Nanobody substitutions against the antirestriction protein KlcA

A tyrosine on one of the target's helices lay within reach of all three binding loops of the starting nanobody. Around it stretched a mostly helical surface, with aromatic and aliphatic side chains interspersed with polar and acidic ones. The target was KlcA, an antirestriction protein from Xenorhabdus, and the binder was a 113-residue VHH. All structures and binding effects described here were computed, and none came from measurements.

Target sequence: MLSGIEPITKKEIRYDRMLAFLPRHFGHYFMNAETYLYNWMDRYAEDYNGDSYSYYELSNQSILICPDSGYSLWSENGSSFKDLSPEQVGITATLFLLNHFIFKTYEQEPKMSEQFSQKYEGLMDYGAGLGQEIWTPIRALID

Starting nanobody: QVQLQESGGGLVQPGGSLRLSCAASGTTYGPVVMGWYRQAPGKERELVASIFYLGQTKYAESVEGRFTISRDNVKNTLYLQMNSLKPEDTAMYYCRDGIRGSWGQGTQVTVSS

Structure prediction before any mutation:
Amino acid sequence: MLSGIEPITKKEIRYDRMLAFLPRHFGHYFMNAETYLYNWMDRYAEDYNGDSYSYYELSNQSILICPDSGYSLWSENGSSFKDLSPEQVGITATLFLLNHFIFKTYEQEPKMSEQFSQKYEGLMDYGAGLGQEIWTPIRALID
Amino acid sequence: QVQLQESGGGLVQPGGSLRLSCAASGTTYGPVVMGWYRQAPGKERELVASIFYLGQTKYAESVEGRFTISRDNVKNTLYLQMNSLKPEDTAMYYCRDGIRGSWGQGTQVTVSS
């Protein structure tokens, strides 16, 4: 019996509840979060020209936002990977999104910054649990 | 529990340079936010610089332009490059996990003729 290790599950937010997702998790920053995500995808996802997104809440209190399509990604650290799945793209983009708001809120809204950090760590745990093949490109992009 | 160990302090003349290191252990990914703090005799600890996992940085006004914080996420190591050192930079320098609040033991920096 593997003590202390429980699978992290994701639950998709129904489309009729999607308008509340960003306000619930980003508070008054919800429009900034949406803009950041789209700008991030435009910059770092090859051939991105808009997409539909699915929103998830994770069993460890974190979140995940995935495009419908997969993409090739690059990052400023020099890593790049072709043909990543929608989930790999989503984990990468959501980690960058959360890190941005950890940074943005750290000095003036430390309680929010702590909440974003907990989500960041929770999403890291989720991604790592998906296995080396899935996780290794994501890890490289965020290193 | 994260463990933090500083090194690289010493005695240096004004205008000189030092590079501090902080090794983080006891964690798989390293802290999301790390920072350097300093405490001069008779003063409270003050933030010198912070760095976030994906590389964003913040600096105290008194050190901006002279100090550079960086991190190596593979080695879980935090750095502080200190250039153009002044006597007022003399302090004990501490590494900190900026979210969970763990501290290292400190490394002394003394800037004196």

Residues are numbered sequentially along each chain, not by an antibody scheme. Every substitution was in the nanobody, and each mutant was made from and compared with the parent, meaning the best design up to that point.

The first mutant had histidine in place of Tyr29, in CDR1, and its predicted hold on the target was firmer than the parent's. The tyrosine had rested against the target's Met124. Histidine kept that contact and added a hydrogen bond to the neighbouring Asp125, although the binder's Val32 lost touch with the target's Tyr120. A compact ring that can donate a hydrogen bond probably suited a spot where a methionine adjoins an acid. This mutant became the parent.

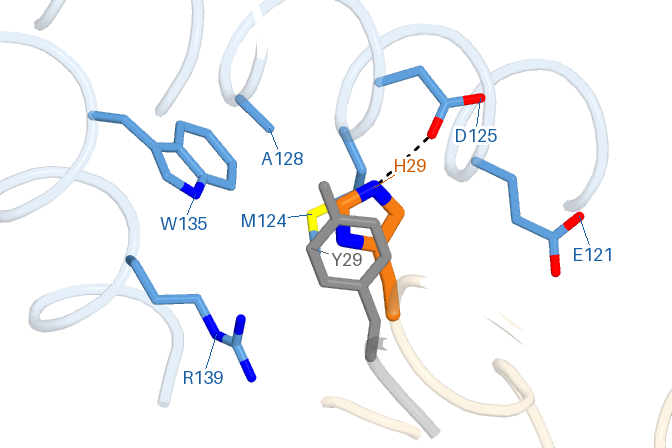
Histidine in place of Tyr29 near the target's Met124 and Asp125, with the old side chain gray, the new one orange and target residues blue. Dashes in these pictures mark polar contacts in a single prediction; the description keeps to bonds found in a majority of the models.

With isoleucine in place of Val33, leucine in place of Phe52 and tryptophan in place of Arg100, the next mutant performed far worse than the parent in the prediction. It could not be placed reliably on the target. In the parent, Val33 of CDR1 touched the target's Tyr106, Phe52 of CDR2 lay against Ile102, Phe103 and Tyr106, and Arg100 of CDR3 formed a salt bridge with Glu121. An aromatic ring and a charge were removed together, so no single cause could be assigned.

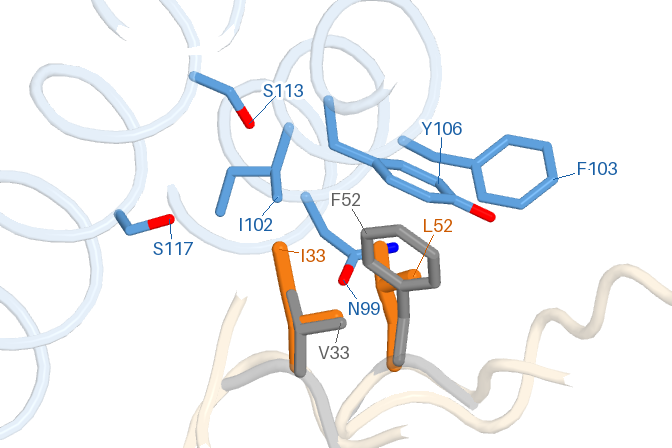
Leucine in place of Phe52 and isoleucine in place of Val33, with the target's Ile102, Phe103 and Tyr106.

A mutant with isoleucine in place of Leu54, tyrosine in place of Gln56 and phenylalanine in place of Ile99 looked, as modelled, like a far better binder than the parent. In CDR2, Ile54 kept leucine's contacts with the target's Phe96, Asn99 and Ile142, reached Tyr120, and made a backbone hydrogen bond to Asn99. Tyr56 gave up glutamine's hydrogen bond to Asn99 for one to the target's His100, and lay along both residues and Phe103. In CDR3, Phe99 added the target's Ser113 to the existing contacts with Tyr106, Glu114 and Ser117. Fuller coverage of the helices plausibly explained the gain, but the credit could not be divided. All three substitutions passed into the new parent.

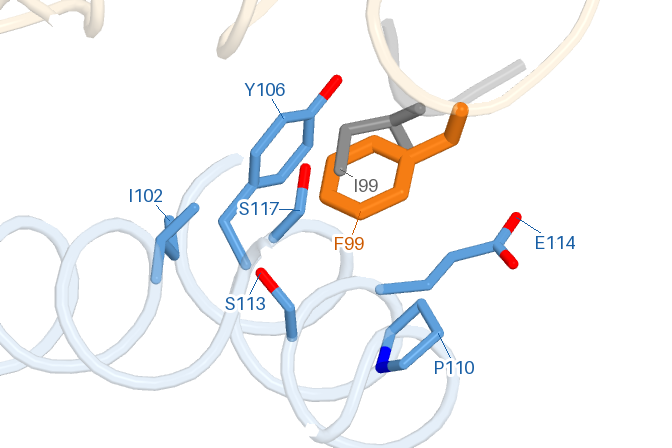
Phenylalanine in place of Ile99, with the target's Tyr106, Ser113, Glu114 and Ser117.

Arginine in place of Ser50, tyrosine in place of Phe52 and threonine in place of Ile54, all in CDR2, together seemed to hurt predicted binding badly. No dependable complex emerged. Ser50 had only grazed the target's Tyr106, while Phe52 and Ile54 had sat among largely nonpolar side chains. A long charged residue and new hydroxyl groups may have been hard to bury there.

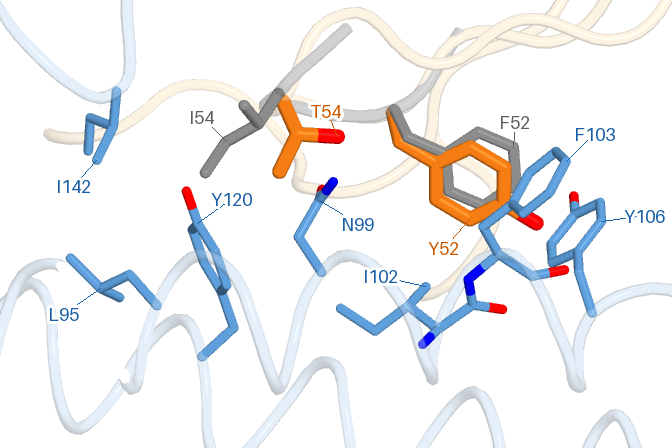
Tyrosine in place of Phe52 and threonine in place of Ile54, laid onto the parent's pose near the target's Phe103, Tyr106 and Tyr120.

When isoleucine was put in place of His29, predicted binding fell sharply. The model found no convincing arrangement of the two proteins. Isoleucine could in principle have touched the target's Met124, but it could not replace the hydrogen bond to Asp125. Since the original tyrosine had held a pose without that bond, the loss of a flat ring may also have mattered.

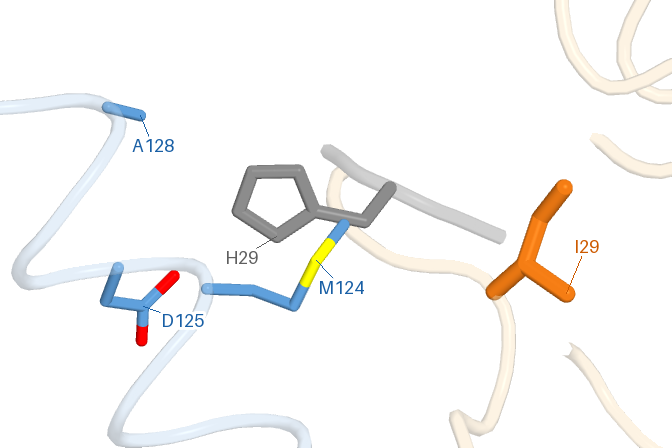
Isoleucine in place of His29, laid onto the parent's pose beside the target's Met124 and Asp125.

The mutant with tryptophan in place of Tyr56 was expected to bind much less tightly than the parent. Its position on the target was uncertain. Tryptophan is aromatic too, but its wider ring and differently placed donor may have been unable to reproduce tyrosine's fit along the target's Asn99, His100 and Phe103.

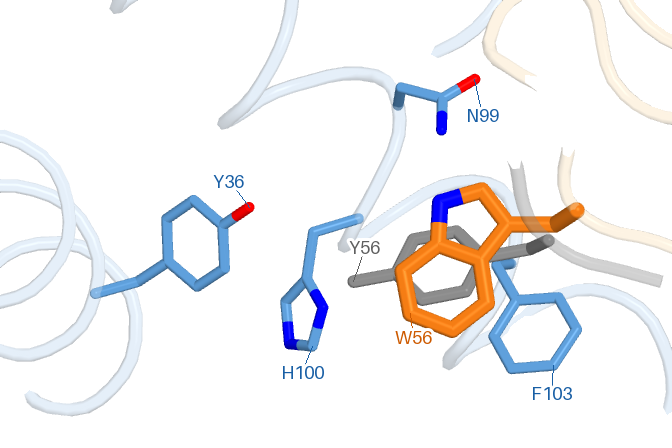
Tryptophan in place of Tyr56, with the target's Asn99, His100 and Phe103.

With asparagine in place of Tyr53, glycine in place of Tyr56 and asparagine in place of Lys58, the computed hold was far looser than the parent's. In the parent, Tyr53 touched the target's Tyr120 and Met124 and made a backbone hydrogen bond to Asn99; Asn53 retained only Tyr120. Gly56 merely brushed Phe103, and Asn58 lost lysine's salt bridge to Glu107 along with most of its contact there and at Phe103. Ile54 newly reached the target's Leu95, but this apparently did not offset trimming so much of CDR2.

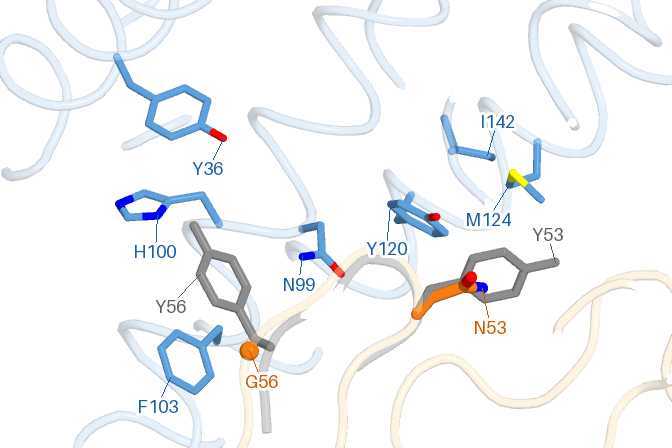
Asparagine in place of Tyr53 and glycine in place of Tyr56, with the target's Asn99, His100, Phe103, Tyr120 and Met124.

Phenylalanine in place of Ile54, asparagine in place of Lys58 and isoleucine in place of Phe99 gave a mutant whose predicted performance was far below the parent's. It had no trustworthy pose. The set put a ring into the pocket by the target's Phe96, removed the charge facing Glu107 and took away the ring beside Tyr106. Any of these could have contributed.

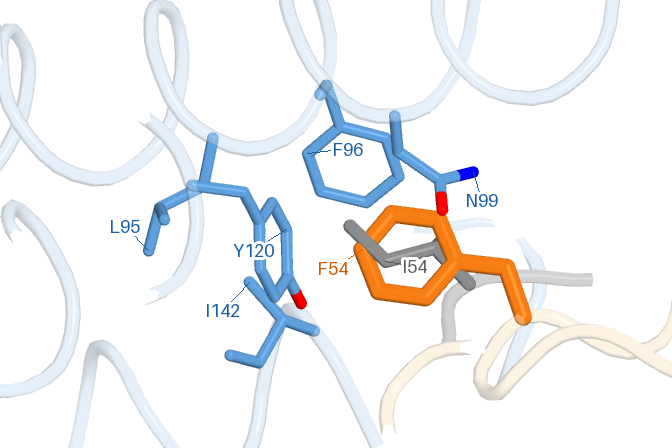
Phenylalanine in place of Ile54, with the target's Phe96, Asn99, Tyr120 and Ile142.

The mutant with valine in place of Ile54 looked like a much poorer binder than the parent in the model. Valine still touched the target's Phe96, Asn99 and Tyr120, but contact with Ile142 and the backbone hydrogen bond to Asn99 were gone. The binder's Asn73 gained a backbone hydrogen bond to the target's Arg139. Being one carbon shorter, valine probably left the pocket underfilled.

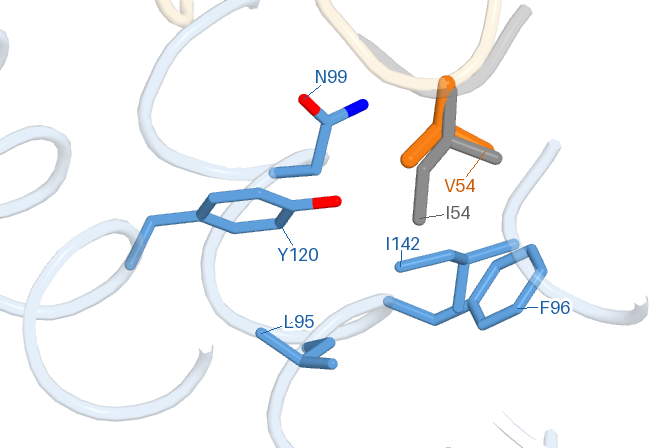
Valine in place of Ile54, with the target's Phe96, Asn99, Tyr120 and Ile142.

Isoleucine in place of Tyr56 seemed to hurt predicted binding. It kept contact with the target's Phe103 but lost Asn99 and His100, including the hydrogen bond, and the binder's Lys58 also came away from Phe103. An aliphatic side chain appeared to cover only the nonpolar part of this partly polar patch.

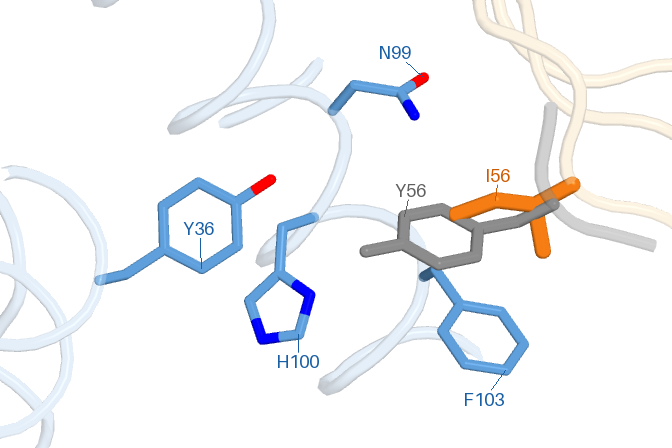
Isoleucine in place of Tyr56, with the target's Asn99, His100 and Phe103.

Putting tyrosine in place of Ile54 sent predicted binding far down. No credible binding mode was found. The pocket lined by the target's Phe96, Asn99, Tyr120 and Ile142 may have been too tight for a phenol ring, or poorly able to satisfy its hydroxyl. Together with the valine result, this suggested a narrow preference in size and shape.

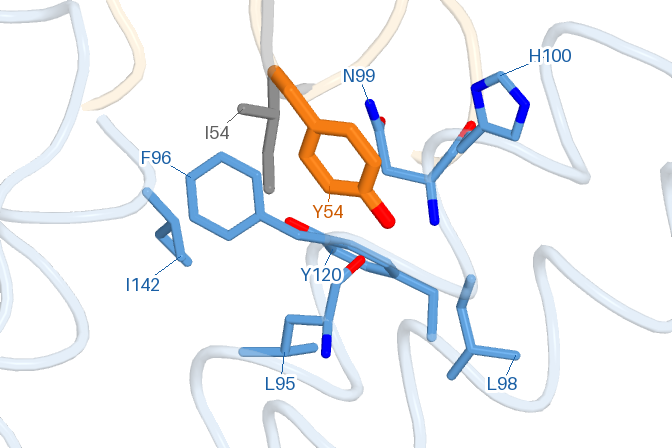
Tyrosine in place of Ile54, laid onto the parent's pose among the target's Phe96, Asn99, Tyr120 and Ile142.

A mutant with asparagine in place of Tyr53, phenylalanine in place of Ile54 and glycine in place of Tyr56 was expected to bind far less tightly than the parent. Phe54 touched the same target residues as isoleucine had, though without the backbone hydrogen bond to Asn99, so a ring could enter the pocket in this setting. Asn53 only skimmed the target's Asn99 and Tyr120, and Gly56 hardly met Phe103. As before, removing both tyrosines left little contact on either side of position 54.

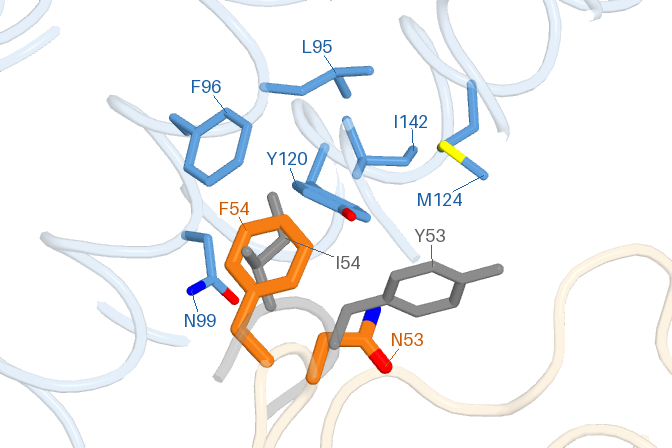
Phenylalanine in place of Ile54 and asparagine in place of Tyr53, with the target's Phe96, Asn99, Tyr120, Met124 and Ile142.

With tyrosine in place of Val33, the modelled hold on the target was much looser than the parent's. The complex could not be predicted with confidence. Valine had sat directly against the target's Tyr106, and a large ring probably crowded that close approach.

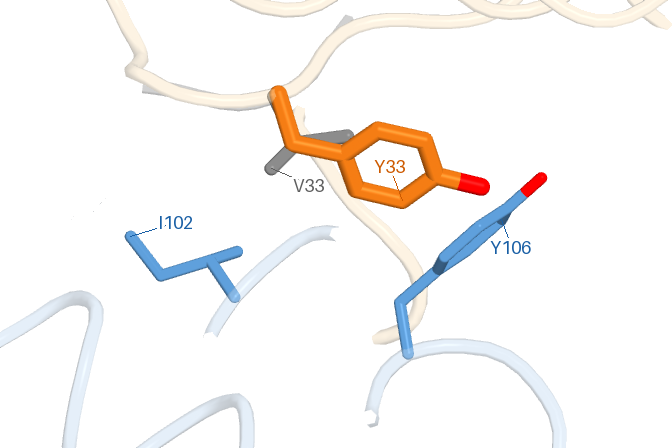
Tyrosine in place of Val33, with the target's Ile102 and Tyr106.

The mutant with only isoleucine in place of Val33 performed far worse than the parent in the calculation. Isoleucine kept the target's Tyr106 and added Ile102. Elsewhere, the binder's Asn73 gained a backbone hydrogen bond to Arg139 and its Lys58 lost Phe103. These contacts did not explain so large a drop, although even one extra carbon may have shifted how the nanobody sat.

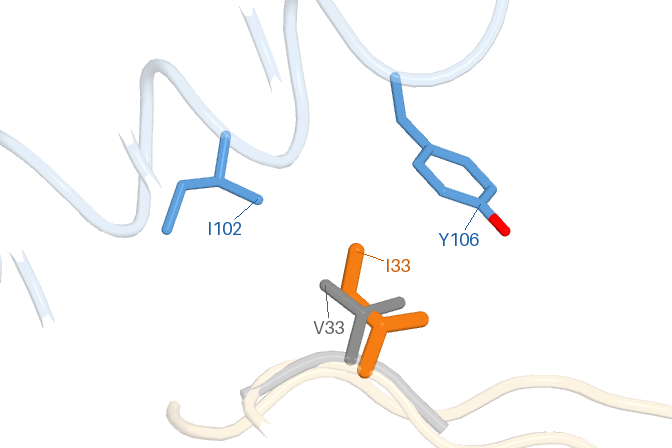
Isoleucine in place of Val33, with the target's Ile102 and Tyr106.

With proline in place of Ser50, the mutant looked like a far weaker binder than the parent in the prediction. Proline met the target's Tyr106 more fully than serine had, and the binder's Tyr37 gained a hydrogen bond to the same residue. However, Tyr56 lost its hydrogen bond to the target's His100, and Lys58 lost Phe103. Proline restricts the backbone and lacks an amide hydrogen, so it may have distorted the base of CDR2.

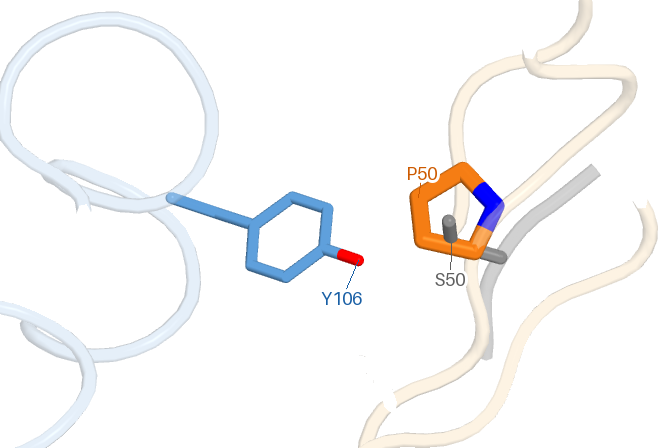
Proline in place of Ser50, with the target's Tyr106.

Isoleucine in place of Phe52 seemed to do great harm to predicted binding. The model did not settle on a reliable pose. The phenyl ring had spanned the target's Ile102, Phe103 and Tyr106, a surface that a smaller, branched side chain probably could not cover. The earlier mutants with leucine or tyrosine here had also fared badly, though both carried other substitutions.

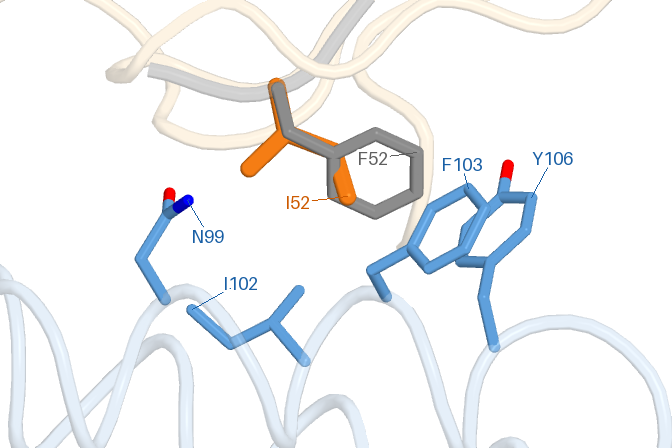
Isoleucine in place of Phe52, with the target's Ile102, Phe103 and Tyr106.

When threonine was put in place of Tyr56, computed binding dropped steeply. Only the contact with the target's Phe103 remained at this position. The binder's Lys58 lost Phe103, while its Asn73 gained a backbone hydrogen bond to Arg139. Threonine has a hydroxyl, but presumably holds it too close to the backbone to reach the target's His100.

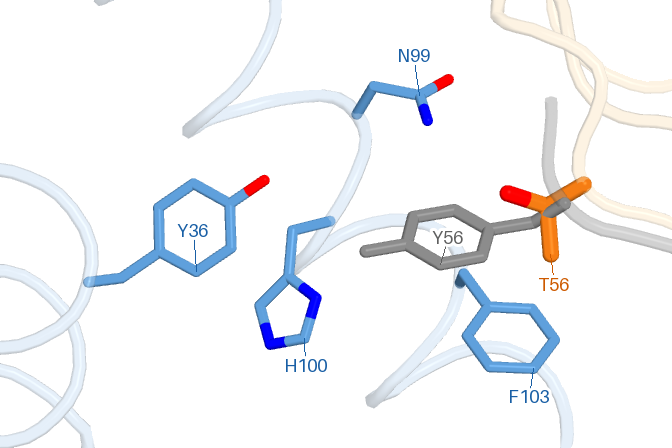
Threonine in place of Tyr56, with the target's Asn99, His100 and Phe103.

A mutant with arginine in place of Tyr53, leucine in place of Ile54 and glutamate in place of Tyr56 was predicted to bind far less tightly than the parent. Arg53 kept the target's Tyr120 but lost Met124 and the backbone bond to Asn99, and it brought a positive charge close to Arg139. Leu54 lost Tyr120 and its own backbone bond to Asn99. Glu56 hydrogen-bonded to Asn99 and touched Phe103, much as the original glutamine had, but left His100. Repulsion and reduced packing may both have contributed.

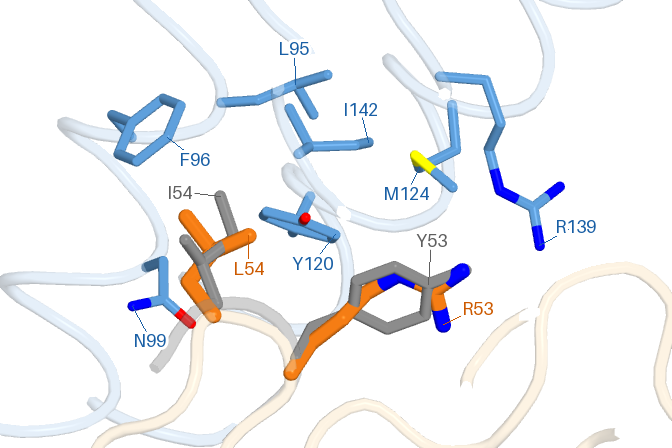
Leucine in place of Ile54 and arginine in place of Tyr53, with the target's Phe96, Asn99, Tyr120, Arg139 and Ile142.

The best design overall carried histidine in place of Tyr29, isoleucine in place of Leu54, tyrosine in place of Gln56 and phenylalanine in place of Ile99. It was predicted to bind far better than the starting nanobody, with moderate confidence in the modelled interface.

Final sequence: QVQLQESGGGLVQPGGSLRLSCAASGTTHGPVVMGWYRQAPGKERELVASIFYIGYTKYAESVEGRFTISRDNVKNTLYLQMNSLKPEDTAMYYCRDGFRGSWGQGTQVTVSS

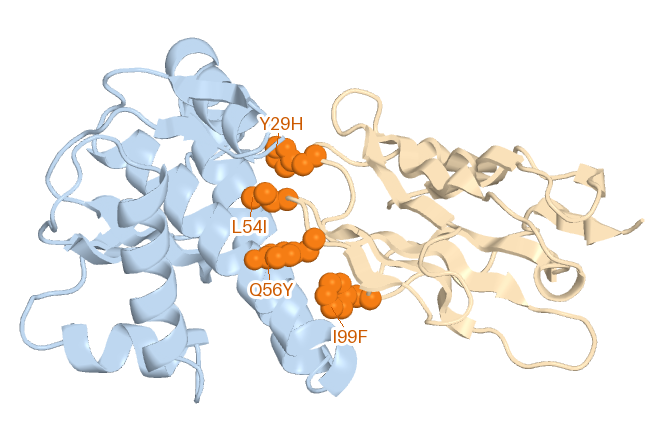
The final complex, with the target pale blue, the binder pale orange and the side chains that differ from the start as orange spheres.

The predictions favored a binder whose CDR2 fitted closely along the target's helices. That meant phenylalanine at 52 against the target's Ile102, Phe103 and Tyr106, isoleucine at 54 in the pocket between Phe96, Tyr120 and Ile142, and tyrosine at 56 to cover Phe103 and hydrogen-bond to His100. In CDR1 they favored histidine at 29 beside the target's Met124 and Asp125, and a small valine at 33 against Tyr106. The best design also had Tyr53 on the target's Tyr120 and Met124, Lys58 paired with Glu107, and Phe99 alongside a backbone hydrogen bond from Gly98 to Tyr106, though none of these was tested alone.

The predictions argued against enlarging position 33, putting proline at 50, replacing the rings at 29, 52 or 56 with branched side chains, using tryptophan at 56, and using valine or tyrosine at 54. A positive charge near the target's Arg139 was also suspect. Extra contact at one position was a poor guide when the CDR2 contacts with the target's Asn99, His100 or Phe103 were lost in exchange.